A proline in a surface loop of this bacterial cupin type-2 domain-containing protein sits against three hydrophobic side chains of a designed nanobody. Around it lie an aspartate, a tryptophan and a second proline-bearing loop. This document describes predicted structures and binding effects, none of which come from measurements.

The target: MPHPNKIDFSAIEWISPMPGVRFKRHVVGNKQLRLVEYSREFAEPDWCVKGHTGYVIDGELEIDFDGTPVLYNTGDAINIPAGEENRHKAKILSEKATVFLSEDV

The starting nanobody: QVQLVESGGGLVQAGGSLRLSCAASGLTISTYSVGWFRQAPGKEREFVAAIFRSRIIGYADSVKGRFTISRDNSKNTQYLQMNSLKPEDTAVYYCAATDGSGDWLDNSYPYWGQGTQVTVSS

This is the structural model for those sequences.
Amino acid sequence: MPHPNKIDFSAIEWISPMPGVRFKRHVVGNKQLRLVEYSREFAEPDWCVKGHTGYVIDGELEIDFDGTPVLYNTGDAINIPAGEENRHKAKILSEKATVFLSEDV
Amino acid sequence: QVQLVESGGGLVQAGGSLRLSCAASGLTISTYSVGWFRQAPGKEREFVAAIFRSRIIGYADSVKGRFTISRDNSKNTQYLQMNSLKPEDTAVYYCAATDGSGDWLDNSYPYWGQGTQVTVSS
Repeated sequence: MPHPNKIDFSAIEWISPMPGVRFKRHVVGNKQLRLVEYSREFAEPDWCVKGHTGYVIDGELEIDFDGTPVLYNTGDAINIPAGEENRHKAKILSEKATVFLSEDV
Repeated sequence: QVQLVESGGGLVQAGGSLRLSCAASGLTISTYSVGWFRQAPGKEREFVAAIFRSRIIGYADSVKGRFTISRDNSKNTQYLQMNSLKPEDTAVYYCAATDGSGDWLDNSYPYWGQGTQVTVSS
């Protein structure tokens, strides 16, 4: 049995909600931990206003902050506060991109 | 006060069809992101389909091509047409809504209906 402070993502099934994105998630209290895999066909359905703390495990993505594009690469951290003032849309520049995210829920 | 009321669930044989309805009050369905989630016993609630406030329509890969989401703004009601049903579609189906950014995560939606049971027999 896994230790309660370890999340074994290999034991969690992928959820594929739309073309170009799949993820695994674990909810702990008021936090959600996700392993997310994108492909280039991914398109955000609307501006996201959620906060994200995370890390780009592999790949290249551009996050558009209300008209200001910012490039993220393997090894970059993500720190987006929640709110309309930080609304954003991601675009995947590499063939695939994998990120880890921690989100308040 | 926002209310979402699902109807149309039931028992159907594999290969059959059902149409779910989500009647909304206290919100205008055309200006919200409104979607369907489902939860089978012992499993996490999962995204099925949505019409986002951007008017983009999203479908989970597991239902794409079999399910069709639509809405009737004059009745303030959203529909989920479920064709070619399989036993793995057995679940409680929930309508959910947000006036903010909708997506495929259940915790992005503050408003929920009571759910309607869909049972697909083999």

Both chains are numbered sequentially, with no antibody numbering scheme. The proline is the target's P45, covered by the nanobody's F52 and I56 in CDR2 and W104 in CDR3. Each design modifies the working design, meaning the best so far, and is compared with it.

## Positions 53, 105 and 107

What follows from R to K at position 53, L to Y at 105 and N to T at 107? R53 forms a salt bridge with target D46. In CDR3, L105 packs against target F23 and R34, while N107 hydrogen-bonds to target Q32 and touches target V105. The design is predicted to be deleterious. It has no reliable pose, so the cause cannot be traced.

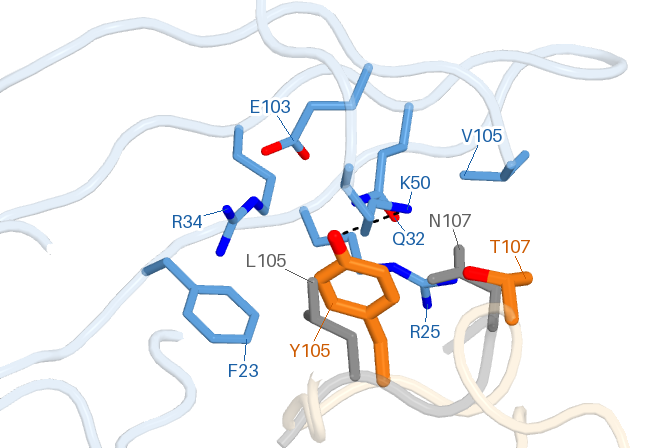
L to Y at 105 and N to T at 107 near target F23, Q32 and R34, with old side chains gray, new ones orange and target residues blue. These views use one predicted model apiece and draw its polar contacts as dashes; the description keeps to bonds found in a majority of the models.

## Positions 101, 102 and 105

How does CDR3 take S to G at position 101, G to I at 102 and L to R at 105? S101 hydrogen-bonds to the backbone of target W47, G102 grazes target P45, and L105 lies against target F23 and R34. Predicted affinity decreases sharply, and the placement becomes uncertain. A lost hydrogen bond or a stiffer backbone at 102 could each contribute.

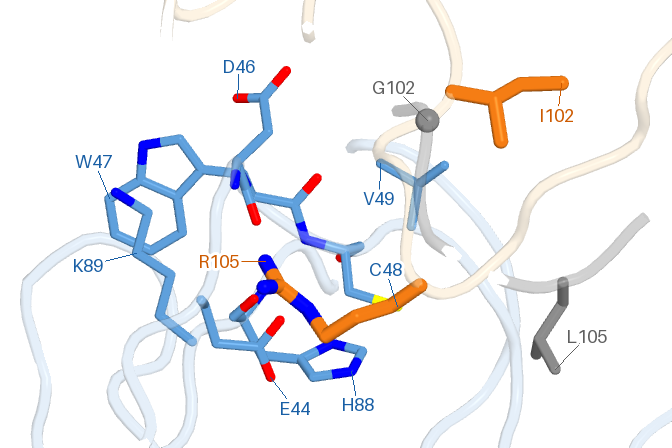
L to R at 105 and G to I at 102, overlaid on the earlier pose near target E44, W47 and C48.

## Positions 53, 54 and 58

What about R to K at position 53, S to R at 54 and G to L at 58, all in CDR2? R53 and S54 both contact target D46, S54 hydrogen-bonds to the backbone of target P45, and G58 just reaches target M18. This design is inferior by the score, with no dependable pose. Arginine may be a poor stand-in for serine's short hydrogen bond, though it is not tested alone.

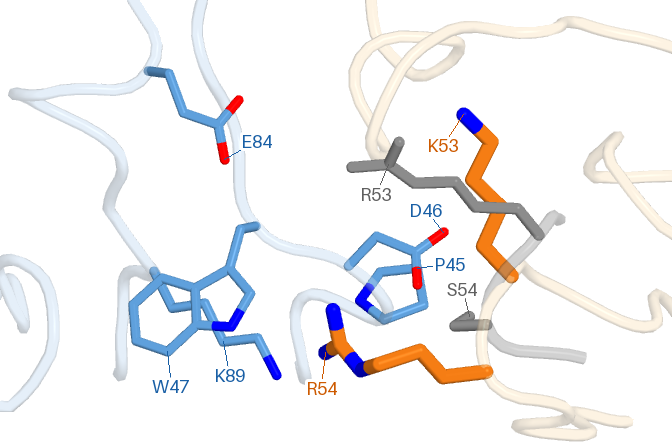
S to R at 54 and R to K at 53 beside target P45, D46 and W47.

## Position 103

Does D to S at position 103 matter? This CDR3 aspartate only brushes target K50. The substitution is computed to be unfavorable, and the pose is unresolved. Opposite charges attract even without close contact, which may be what serine gives up.

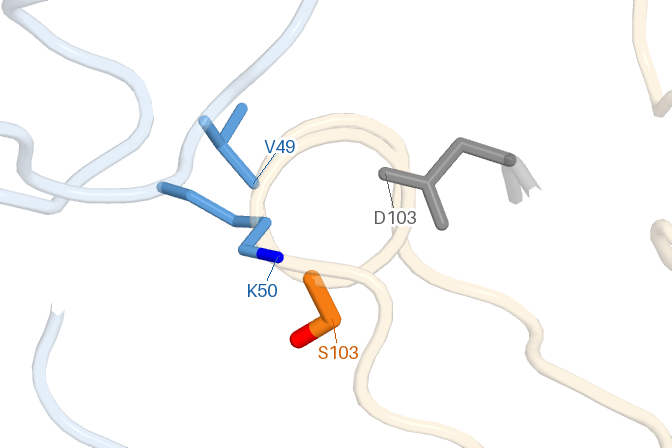
D to S at 103, overlaid on the earlier pose near target V49 and K50.

## Position 108

What does an extra methyl do, with S to T at position 108? S108 in CDR3 hydrogen-bonds to target K50. Predicted affinity decreases greatly, and no trustworthy pose emerges. Threonine keeps the hydroxyl, so the contacts do not explain the loss.

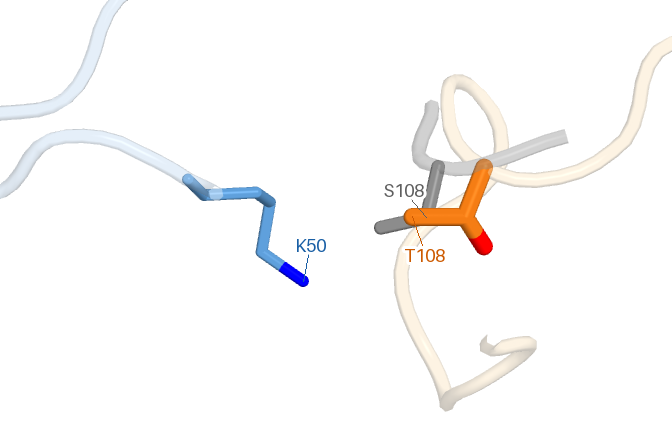
S to T at 108 next to target K50.

## Positions 54, 59 and 101

How do S to D at position 54, Y to L at 59 and S to R at 101 fare? The serines hydrogen-bond to the target backbone at P45 and W47, and Y59 in CDR2 skims target P17 and M18. The combination is predicted to be deleterious and cannot be placed reliably. Both hydroxyls are gone, and D54 might also repel target D46.

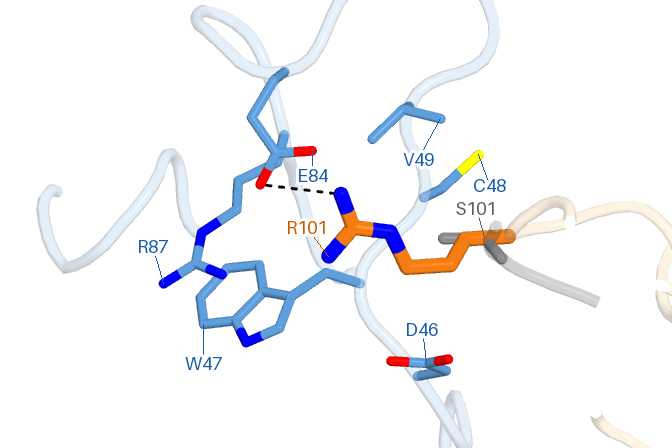
S to R at 101 near target D46, W47 and C48.

## Position 105

What happens with L to K at position 105 alone? The leucine rests on target F23 and R34. The design is far inferior by the score, with no settled pose. In this arrangement, lysine plausibly brings a positive charge too close to R34.

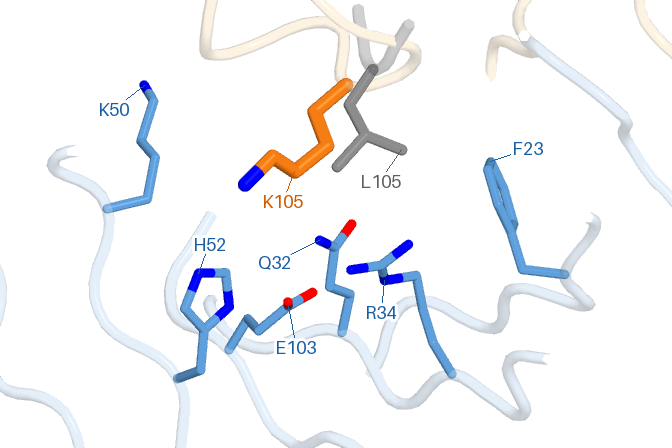
L to K at 105 among target F23, R34 and K50.

## Positions 58, 59 and 105

What comes of G to Y at position 58, Y to R at 59 and L to Q at 105? G58 and Y59 lightly touch the target loop around M18, while L105 contacts target F23 and R34. The set is computed to be strongly unfavorable, leaving the pose in doubt. Weaker nonpolar packing at 105 is one possible cause among the three changes.

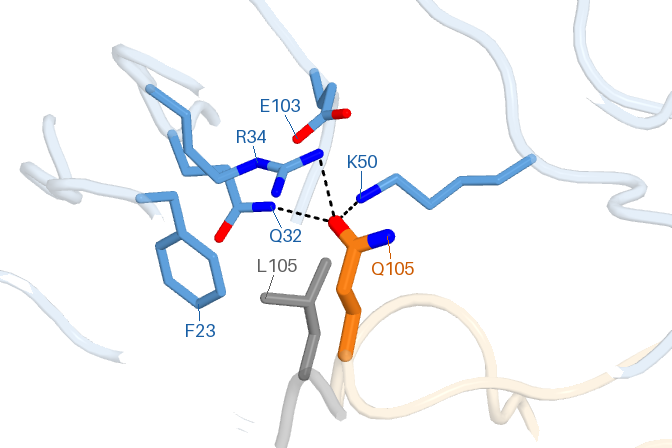
L to Q at 105 near target F23, Q32 and R34.

## Positions 52, 101 and 102

Can modest changes shift the prediction, namely F to I at position 52, S to A at 101 and G to S at 102? F52 covers target P45, G102 grazes it, and S101 bonds to the backbone of target W47. Predicted affinity decreases steeply, with no reliable placement. Aromatic rings pack well on proline, so losing the ring may matter, as may losing the hydroxyl at 101.

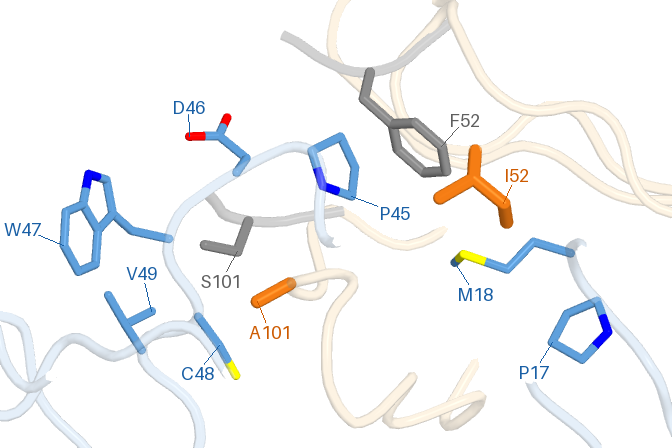
S to A at 101 and F to I at 52 around target P45 and W47.

## Positions 52, 103 and 104

What is the effect of F to L at position 52, D to N at 103 and W to L at 104? F52 meets target P45, D103 sits near target K50, and W104 nestles among target P17, M18, V21, F23, F42 and P45. The design is predicted to be highly deleterious, and its pose is uncertain. Leucine probably cannot fill the tryptophan's space, though the other changes may share the blame.

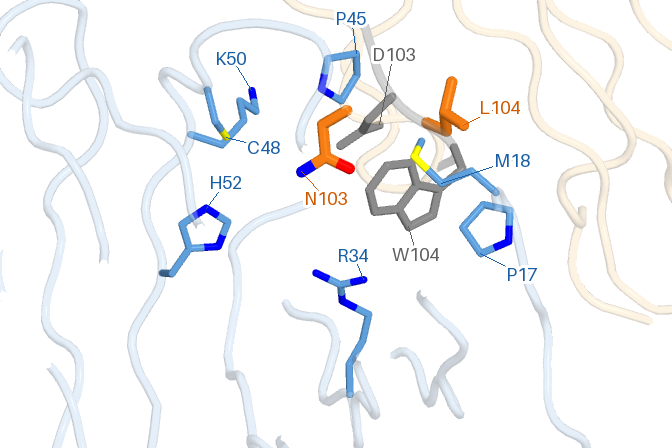
W to L at 104 and D to N at 103 near target M18, P45 and K50.

## Position 52

How much does a hydroxyl count, with F to Y at position 52? The phenylalanine ring lies against target P45. The substitution is computed to be very unfavorable and yields no dependable pose. The ring survives, so the likely problem is an added polar group in a snug, nonpolar spot.

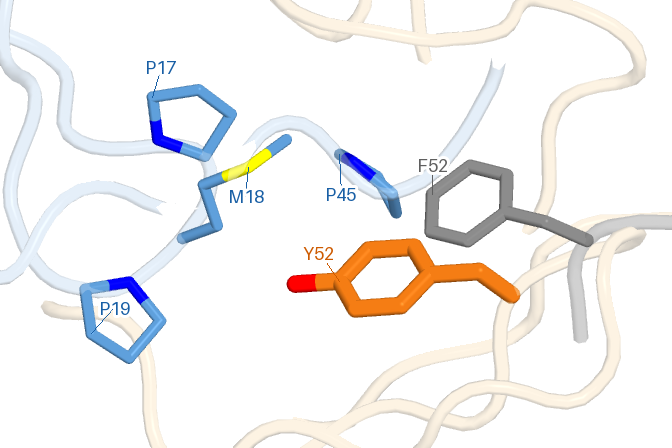
F to Y at 52 beside target M18 and P45.

## Positions 54, 104 and 106

What do S to K at position 54, W to E at 104 and D to Y at 106 bring? S54 bonds to the backbone of target P45, W104 fills a hydrophobic patch, and D106 forms a salt bridge with target R25. Predicted affinity decreases heavily, and the binder is not reliably placed. A charge in that patch and a broken salt bridge are both plausible costs.

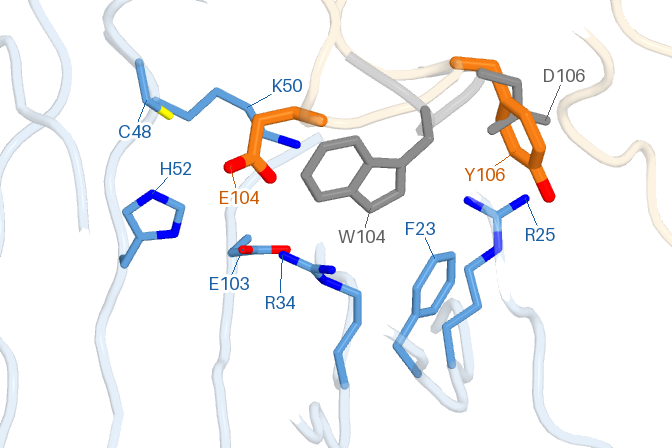
W to E at 104 and D to Y at 106, overlaid on the earlier pose near target F23, R25 and R34.

## Positions 105, 107 and 108

What results from L to K at position 105, N to M at 107 and S to T at 108? L105 contacts target F23 and R34, N107 contacts target Q32 and V105, and S108 bonds to target K50. The design is far superior by the score and becomes the working design.

The pose shifts. K105 forms a salt bridge with target E44, packs against target C48 and makes a backbone hydrogen bond with target R34. M107 lies on target I15 and P17, and T108 keeps the bond to target K50.

In the framework, the nanobody's own E44 trades its salt bridge with target R25 for packing on target I15, while F47 gains contact with target M18 and a backbone hydrogen bond to target S16. W104 leaves target P17 and V21.

The substitutions at 105 and 108 each fare badly alone, so the gain seems to depend on the combination and its new pose, which gives lysine an acidic partner. Methionine is never tested alone and cannot take sole credit.

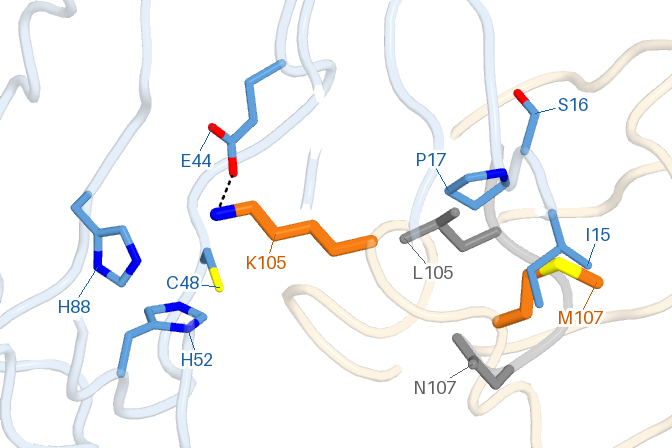
L to K at 105 and N to M at 107 near target I15, P17, E44 and C48, with the old binder overlaid on the new pose.

## Position 105 in the shifted pose

How does K to Y at position 105 compare? K105 pairs with target E44 and also contacts target C48 and R34. The substitution is predicted to be strongly deleterious, with no clear pose. Tyrosine cannot form the salt bridge, which probably helps hold this arrangement.

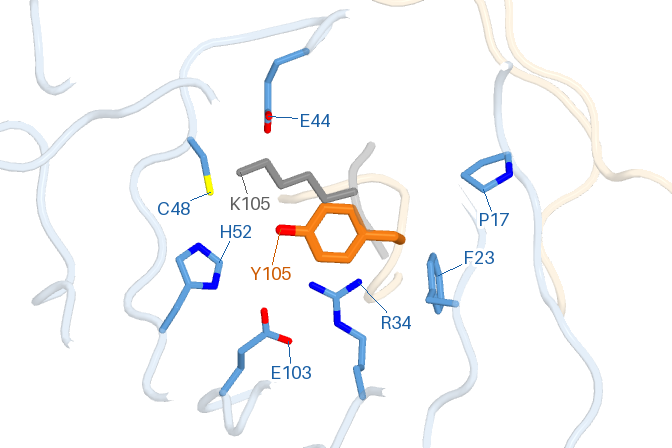
K to Y at 105 among target R34, E44 and C48.

## Position 58

What does G to L at position 58 do by itself? The glycine now makes only faint contact with target P19. Predicted affinity increases, and this becomes the working design. L58 packs against target M18 and P19, while the nanobody's F47 loses its backbone bond to target S16 and F52 loses contact with target M18. The added nonpolar packing apparently outweighs these losses. The earlier design containing this leucine carries two other substitutions and starts from a different pose.

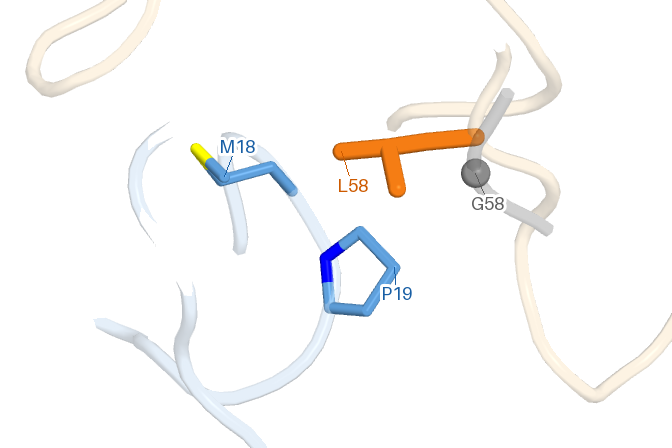
G to L at 58 beside target M18 and P19.

## Position 102

What about G to L at position 102, in CDR3? G102 skims target W47, C48 and K50. The change is computed to be markedly unfavorable. L102 finds no stable target contact, and the nanobody loses D103's salt bridge with target K50, S54's packing on target D46 and framework E44's packing on target I15. The loop may need glycine's backbone freedom, consistent with the poor designs carrying isoleucine or serine here.

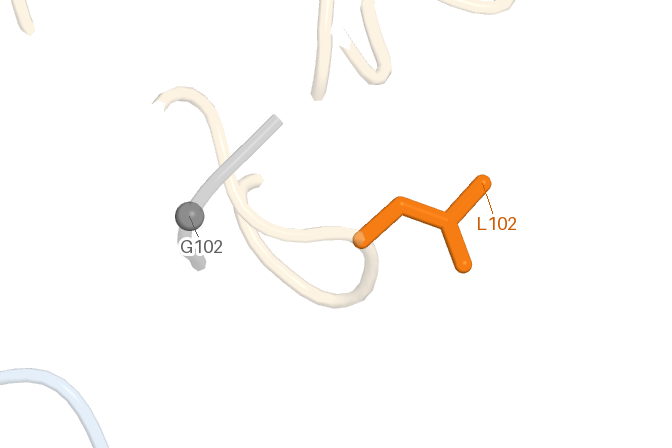
G to L at 102, with the old binder overlaid on the new pose and no target residue close enough to draw.

## What the target wants

The best design carries G to L at position 58, L to K at 105, N to M at 107 and S to T at 108. It is far superior to the start by the score, and its interface is predicted with confidence.

Its sequence: QVQLVESGGGLVQAGGSLRLSCAASGLTISTYSVGWFRQAPGKEREFVAAIFRSRIILYADSVKGRFTISRDNSKNTQYLQMNSLKPEDTAVYYCAATDGSGDWKDMTYPYWGQGTQVTVSS

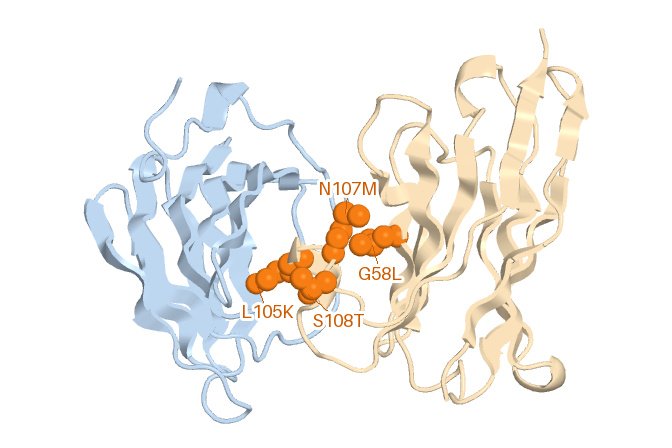
The final complex, with the target pale blue, the nanobody pale orange and the substituted side chains as orange spheres.

The predictions favor nonpolar cover for two target loops. The nanobody's F52, I56 and W104 surround target P45, while its F47, L58 and M107 cover the stretch from target I15 to P19.

They also favor matched polar partners: binder R53 for target D46, K105 for target E44, and D103, D106 and T108 for target K50. A small hydroxyl at binder position 54 suits the backbone of target P45. Some like charges remain close, with binder D61 near target E41 and binder D106 near target E103.

Single substitutions argue against tyrosine at 52, serine at 103 and leucine at 102, and against tyrosine at 105 once lysine has its partner. Replacing W104 looks risky, though it is only tried alongside other changes. Finally, the predictions favor keeping K105, M107 and T108 together, since the lysine and threonine are each unfavorable alone.